Scientist: The target is an XRE family transcriptional regulator from Clostridium.

Its sequence, possibly a single domain: MNNKIREFIKDKGLKASDVIKETGLSKSYFYDVMNCNSIPSLTNARKISSTIGVTLDELFPNKKKGE

The starting nanobody, numbered sequentially along the chain: QVQLQESGGGLVQAGGSLRLSCAASERTDSIKAMGWFRQGPGKEREFAAAIFLSDGGTYYADSVKGRFTISRDNDKNTVYLQMNSLKPDDTAVYYCAARVMGIRSLYNRGKYYNYWGQGTQVTVSS

Predicted starting complex, target first:
């Protein structure tokens, strides 16, 4: 599942360590999700989106169809 | 779209007290914190106080700690700033702000606040 976690962290000038700490997720799991090596539960996706301050749809955008 | 309306500013003598209010146009679960910033004459805007809405946790700038108290009204989308022992250096336009980001360690960074009021003037005379 593609996501914009890394992009939003960079664009907002955040530190990944601060995001991880606030979400309460493990460092390895967070990086697995960010790197698309793990698909997060809805609960964990919401923790990440609220911590960064974006919506789920912004964080996990739908792919365009037909292109 | 959240709109913020400040009130309660005015002129007060040094050593006096003033209470500012900020009403948000609607209650929304996306807002994680509200706070106050201030801009004195010829100065950059600076953080004064913030409150996190989930647990009521409060944060203050060192320059106001012990003199200012931020609180919220449980029945309304309103936060308050009680300002005691006011000094001429507290003279500023005070801005209410609200944010959707949850990272507590960034409570004092204005760039992470999404909604801003128009400001209310506080003037402290010596």
């Amino acid at each position: 599942m593609n996501n914009k976690i890394r992009e939003f962290i960079k664009d907002k000038g955040l530190k990944a360590s601060d995001v991880i700490k606030e979400t309460g997720l493990s460092k390895s799991y967070f990086y697995d999700v960010m790197n698309c090596n793990s698909i997060p539960s809805l609960t964990n996706a919401r923790k990440i989106s609220s911590t960064i301050g974006v919506t789920l749809d912004e964080l996990f955008p739908n792919k365009k169809k037909g292109e | 779209q959240v709109q913020l309306q400040e009130s309660g500013g005015g002129l007060v003598q040094a050593g006096g007290s003033l209470r500012l209010s900020c009403a948000a146009s609607e209650r929304t679960d996306s807002i994680k914190a509200m706070g106050w910033f201030r801009q004195g004459p010829g100065k950059e805007r600076e953080f004064a106080a913030a409150i996190f809405l989930s647990d009521g946790g409060t944060y203050y700038a060192d320059s106001v700690k012990g003199r200012f108290t931020i609180s919220r009204d449980n029945d309304k989308n309103t936060v308050y700033l009680q300002m005691n022992s006011l000094k001429p250096d507290d003279t500023a336009v005070y801005y209410c702000a609200a944010r959707v980001m949850g990272i507590r360690s960034l409570y004092n960074r204005g760039k992470y606040y999404n909604y801003w009021g128009q400001g209310t003037q506080v003037t402290v005379s010596s």

All structures and binding outcomes here come from computational prediction, not measurement.

What is the binding consequence of G102R/I103M in the binder's CDR3?

Colleague: Predicted binding falls below that of the starting design, our running best. The pair gives a flexible glycine a long, positive side chain and swaps branched isoleucine for methionine. Neither design settles into a reliable position on the target, so contacts can't explain the decline.

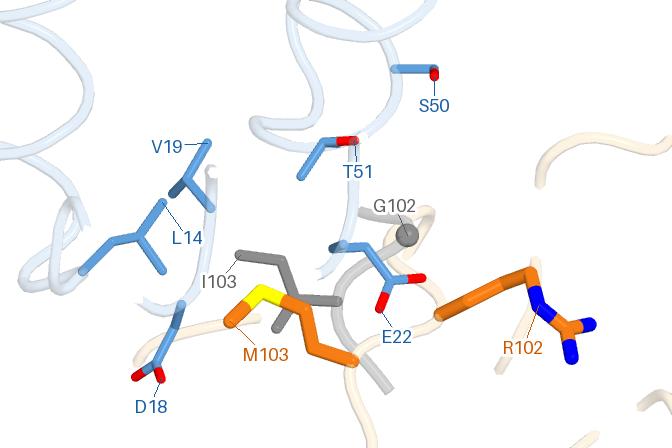
G102R/I103M near target Leu14, Asp18, Val19, Glu22, Ser50 and Thr51, with old side chains gray, new ones orange and target residues blue. Here and below, any dashes link polar atoms that lie close in one sampled model; a bond that most other predictions lack is treated as absent in the text.

Scientist: Does M101I, also in CDR3, reduce affinity?

Colleague: No, predicted affinity stays about the same, and we keep the starting design. Isoleucine preserves methionine's hydrophobic character in a stiffer shape. The docking is uncertain with either residue.

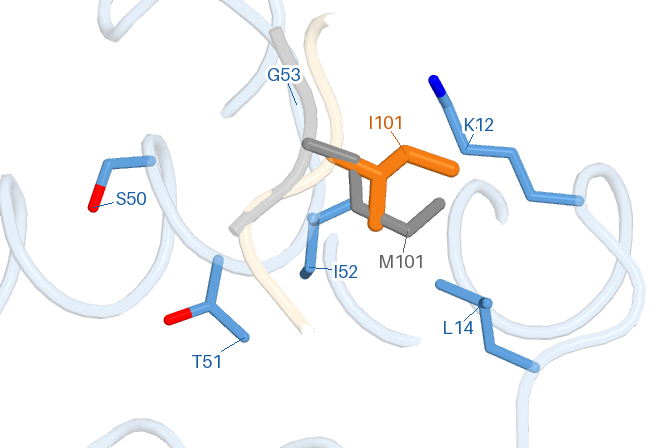
M101I with target Lys12, Leu14, Ser50, Thr51, Ile52 and Gly53.

Scientist: Would G102F/Y112A disrupt binding?

Colleague: Yes, it is predicted to bind less well than the running best. CDR3 gains an aromatic ring at 102 and loses one at 112. With no dependable model of the complex, I can't say which matters.

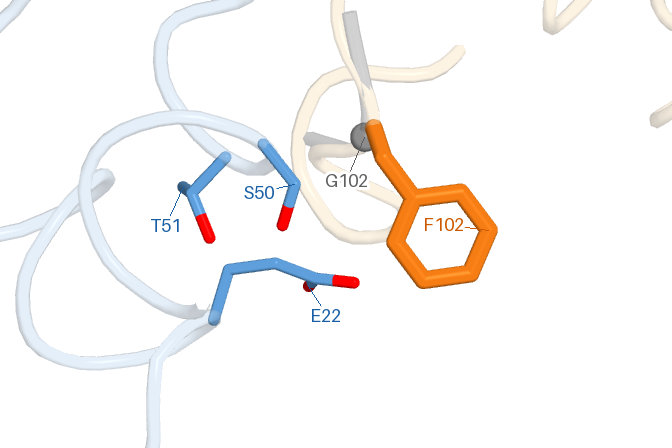
G102F with target Glu22, Ser50 and Thr51.

Scientist: Does M101R/S105D weaken the interaction?

Colleague: Yes, the modelled interaction weakens. A hydrophobic residue and a small polar one in CDR3 both become charged. Charges are costly to bury without partners, but the placement is too uncertain to tell whether that happens here.

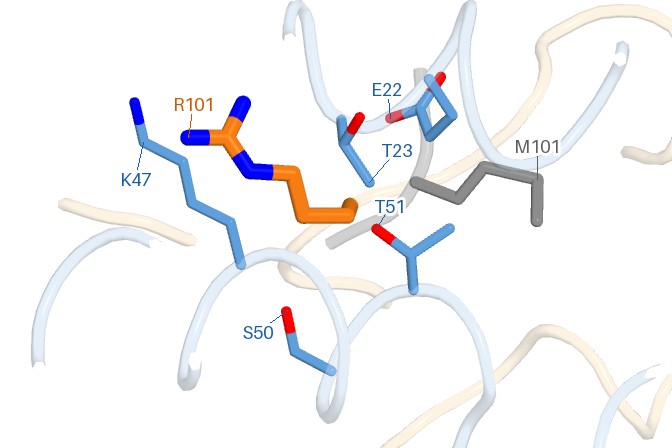
M101R, with the old binder overlaid on the new pose, near target Glu22, Thr23, Lys47, Ser50 and Thr51.

Scientist: What would you anticipate from Y112Q?

Colleague: A decline in predicted binding. Glutamine can still hydrogen bond, but lacks tyrosine's broad, flat ring. Since this substitution comes alone, it suggests the binder's Tyr112 is useful, though no trustworthy contacts show why.

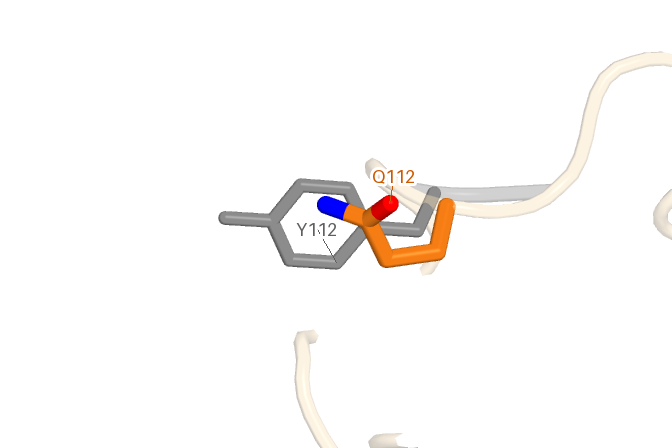
Y112Q, with the old binder overlaid on the new pose and no target residue close enough to draw.

Scientist: How would you summarise the effect of G102D?

Colleague: Reduced binding, by the prediction. Aspartate adds a negative charge and restricts a backbone that glycine leaves free to bend. Either could matter, as the binder's position remains unresolved.

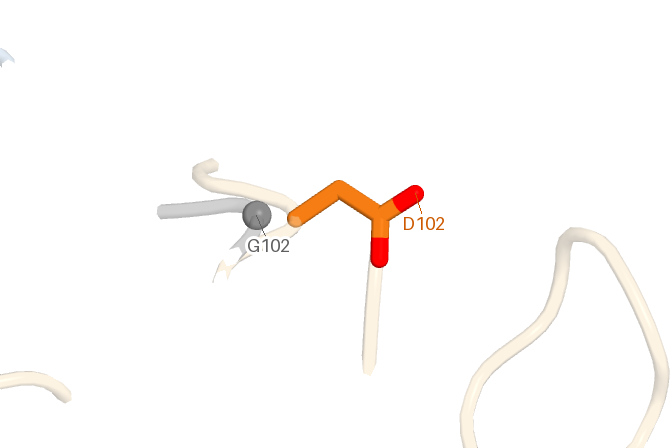
G102D, with the old binder overlaid on the new pose and no target residue within drawing range.

Scientist: Does G102R/I103E lower affinity?

Colleague: Yes, computed affinity drops below the running best. Opposite charges now sit side by side in CDR3, and hydrophobic Ile103 is gone. There is no settled interface from which to apportion the loss.

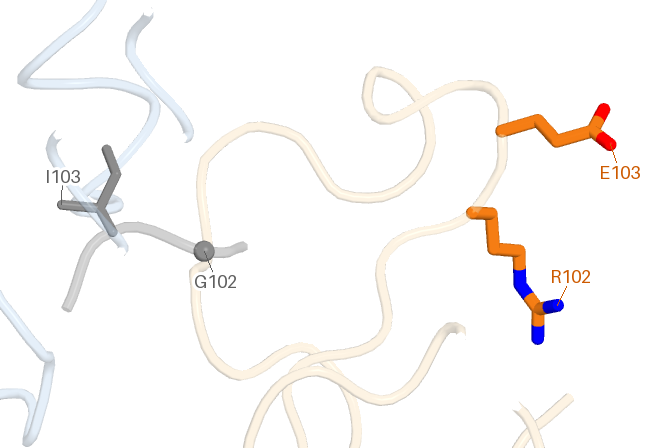
G102R/I103E, with the old binder overlaid on the new pose and no target residue near enough to show.

Scientist: Would K32R/Y112I disturb binding?

Colleague: Yes, binding is expected to suffer. Arginine keeps the positive charge at 32 in CDR1, while isoleucine keeps hydrophobic bulk at 112 without the ring or hydroxyl. The result fits a preference for Tyr112, but the substitutions come together and the docking is still doubtful.

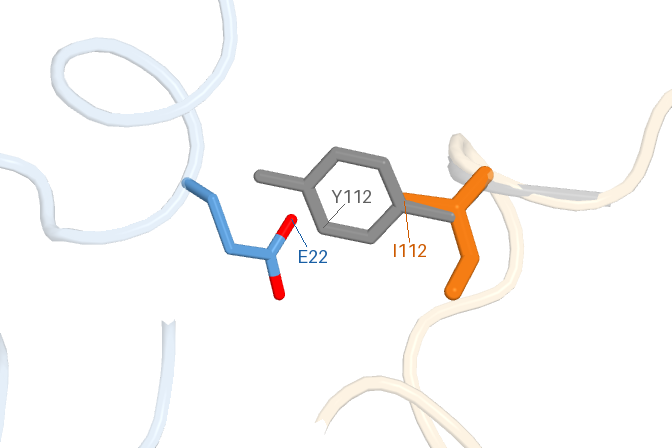
Y112I, with the old binder overlaid on the new pose, near target Glu22.

Scientist: Does G102K weaken the interaction?

Colleague: Yes, the predicted interaction is weaker, again with no reliable contacts. Positive lysine loses to glycine just as negative aspartate does, so I infer that the sign of the charge isn't the main problem.

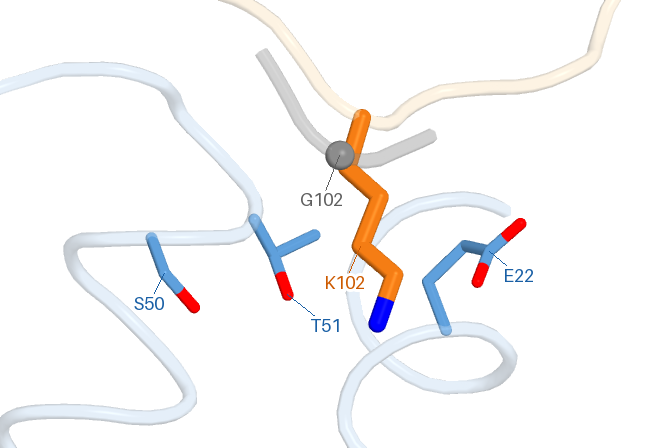
G102K with target Glu22, Ser50 and Thr51.

Scientist: What outcome would you expect from G102L/R104A?

Colleague: A decline in modelled binding. Leucine adds uncharged bulk at 102, and alanine removes the long, positive side chain at 104. The uncertain structures can't separate those effects.

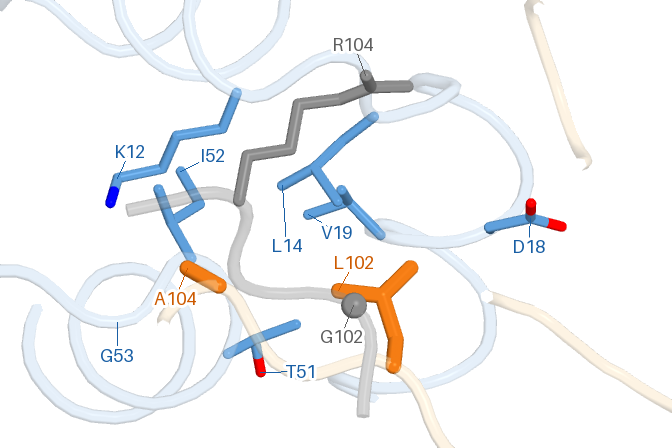
G102L/R104A, with the old binder overlaid on the new pose, near target Lys12, Leu14, Asp18, Val19, Thr51, Ile52 and Gly53.

Scientist: What is the consequence of K32N?

Colleague: Reduced predicted binding, so the starting design remains the running best. Asparagine shortens this CDR1 side chain and removes its charge. Length or charge may be useful, but neither design docks convincingly enough to say.

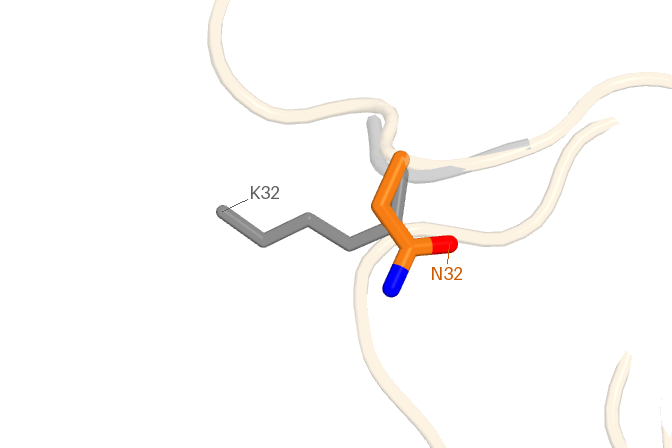
K32N, with the old binder overlaid on the new pose and no target residue close enough to draw.

Scientist: Does V100E reduce affinity?

Colleague: No, it raises predicted affinity and becomes the running best. The binder now takes up a definite position, with Glu100 in CDR3 just grazing target Ser50 and Gly53. Such light contact hardly explains the gain. Replacing a branched hydrophobic residue with a flexible, charged one might instead favor a useful loop shape.

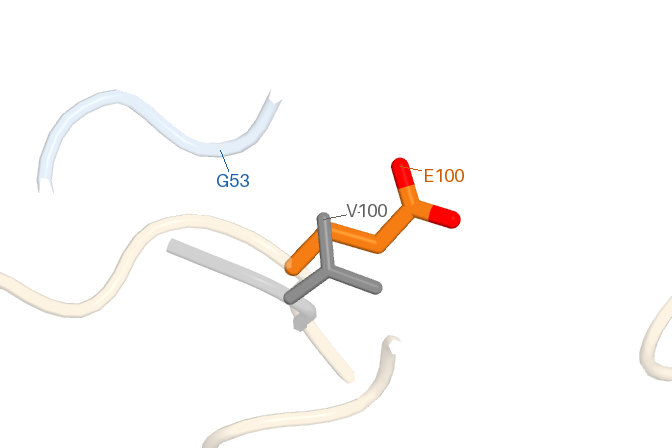
V100E with target Gly53.

Scientist: Would adding G57I/M101I disrupt binding?

Colleague: No, predicted binding improves, and both substitutions join V100E in the running best. Position 57 in CDR2 has no consistent target contact before or after. At 101, isoleucine rests against target Ile52 as methionine does, keeping a hydrophobic pairing. M101I alone is about neutral in the starting design, but that background lacks Glu100, so I can't credit either substitution here.

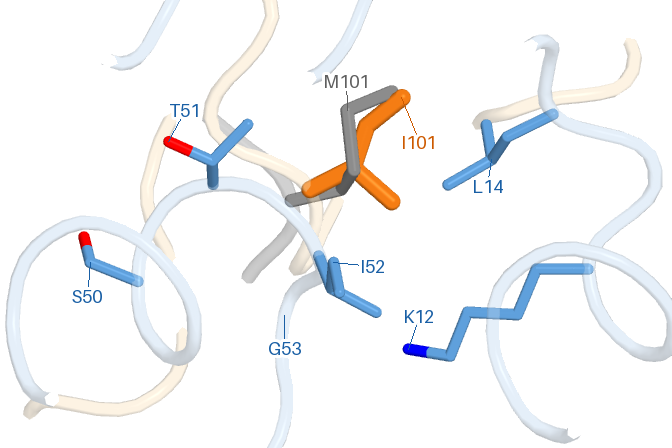
M101I with target Lys12, Leu14, Ser50, Thr51, Ile52 and Gly53.

Scientist: Does G102A/N114A weaken the interaction?

Colleague: Yes, the predicted interaction is much weaker, and the binder loses its defined placement. In the running best, Gly102 makes a backbone-to-backbone hydrogen bond with target Thr51, while Asn114, later in CDR3, makes no lasting target contact. Even a methyl group might hinder that close backbone approach, although N114A could also affect the loop.

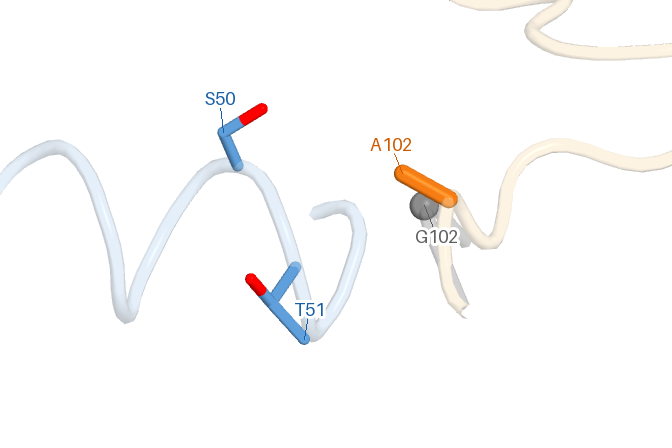
G102A with target Ser50 and Thr51.

Scientist: What would you anticipate from I101Q?

Colleague: A large decline in predicted binding. Ile101 packs against target Ile52, whereas glutamine only brushes Ser50, Thr51, Ile52 and Gly53. A polar amide is probably a poor match for a spot that accommodates both methionine and isoleucine.

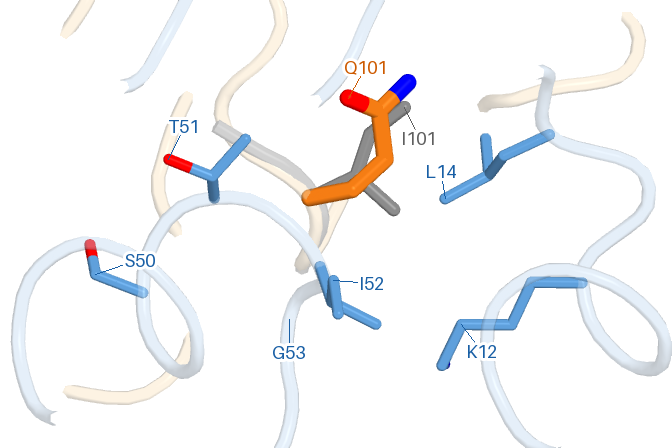
I101Q with target Lys12, Leu14, Ser50, Thr51, Ile52 and Gly53.

Scientist: Can you summarise the effect of G102Q?

Colleague: Sharply reduced binding in the prediction. The arrangement that lets Gly102 bond to the backbone of target Thr51 gives way to uncertain docking. This time the substitution is isolated. Every variant that replaces this glycine fares worse, suggesting that the loop needs either its small size or its unusual backbone freedom.

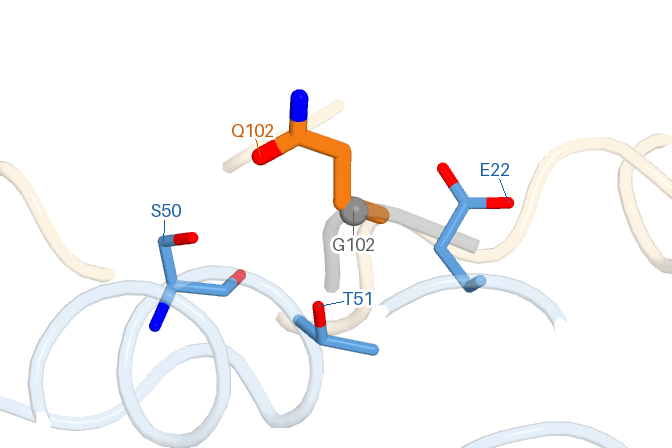
G102Q with target Glu22, Ser50 and Thr51.

Scientist: Does L106F reduce affinity?

Colleague: Yes, predicted affinity falls steeply. Leu106 in CDR3 sits in light contact with target Leu14 and Asp18, and with phenylalanine the complex is no longer well defined. The ring offers no polar partner to the charged aspartate, which may contribute, but the contacts don't establish a cause.

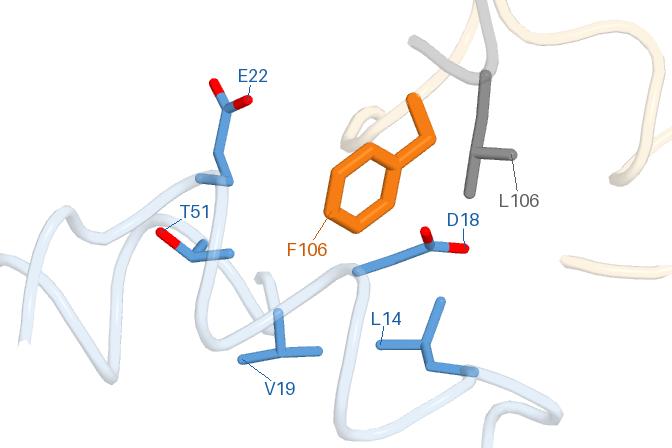
L106F with target Leu14, Asp18, Val19, Glu22 and Thr51.

Scientist: Would R99T disrupt binding?

Colleague: No, it enhances modelled binding and is carried into the running best. Neither arginine nor threonine at this CDR3 position holds a target contact, but the neighbors shift. The binder's Ile101 trades packing on target Ile52 for Leu14, and Ile103 stops packing against target Glu22. I infer that the smaller, neutral residue lets the loop seat its hydrophobic side chains more favorably.

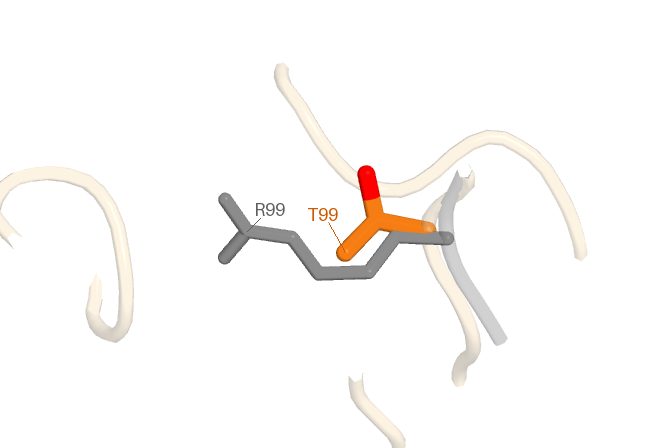
R99T, with no target residue near enough to show.

Scientist: Does S105A/L106Y weaken the interaction?

Colleague: No, the predicted interaction tightens, and both substitutions are kept. Ser105 only skims target Asp18, and alanine gives up that contact. Where Leu106 makes light contact, Tyr106 packs against target Leu14 and Asp18, and hydrogen bonds to Asp18 and the backbone of Lys15.

Tyrosine's hydroxyl plausibly makes a ring worthwhile at this partly polar site, which would fit phenylalanine's poor showing. However, S105A comes with it and the phenylalanine variant lacks R99T, so the hydroxyl's role isn't isolated.

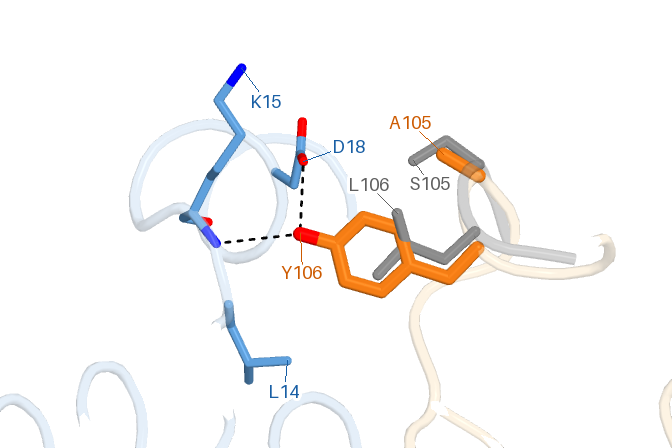
S105A/L106Y with target Leu14, Lys15 and Asp18.

Scientist: Which design is best overall?

Colleague: This last one, carrying G57I/R99T/V100E/M101I/S105A/L106Y. It is predicted to bind far better than the start, with a confidently modelled interface.

Its sequence is: QVQLQESGGGLVQAGGSLRLSCAASERTDSIKAMGWFRQGPGKEREFAAAIFLSDGITYYADSVKGRFTISRDNDKNTVYLQMNSLKPDDTAVYYCAATEIGIRAYYNRGKYYNYWGQGTQVTVSS

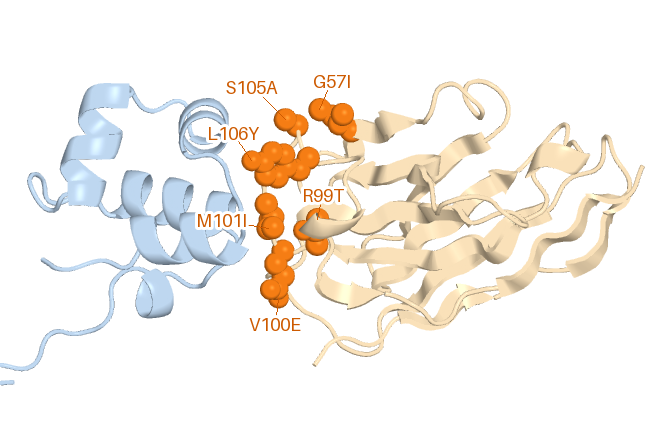
The whole final complex, with the target pale blue, the binder pale orange and side chains that differ from the start as orange spheres.

Scientist: What does this target want from a binder?

Colleague: The predictions favor a CDR3 that covers a small hydrophobic patch and satisfies the polar groups around it. The binder's Ile101 packs on target Leu14, and Ile103 on Leu14, Val19 and Thr51. Between them, Gly102 bonds backbone to backbone with target Thr51. That argues for two hydrophobic side chains flanking a glycine.

Around this core, the binder's positive Arg104 packs against target Glu22, forming a salt bridge and a backbone hydrogen bond with it, though no round tests that arginine alone. Tyrosines offer both packing and hydrogen bonding: Tyr106 engages target Leu14, Lys15 and Asp18, while Tyr112 lies against Gly13 and Leu14 and bonds to the Gly13 backbone. From CDR1, the long side chain of Lys32 rests on target Ser50. The predictions also favor Thr99 and Glu100 in the binder, probably through loop shape.

They disfavor any of the tested side chains at binder position 102, glutamine at 101, phenylalanine at 106, asparagine at 32, and giving up the tyrosine at 112.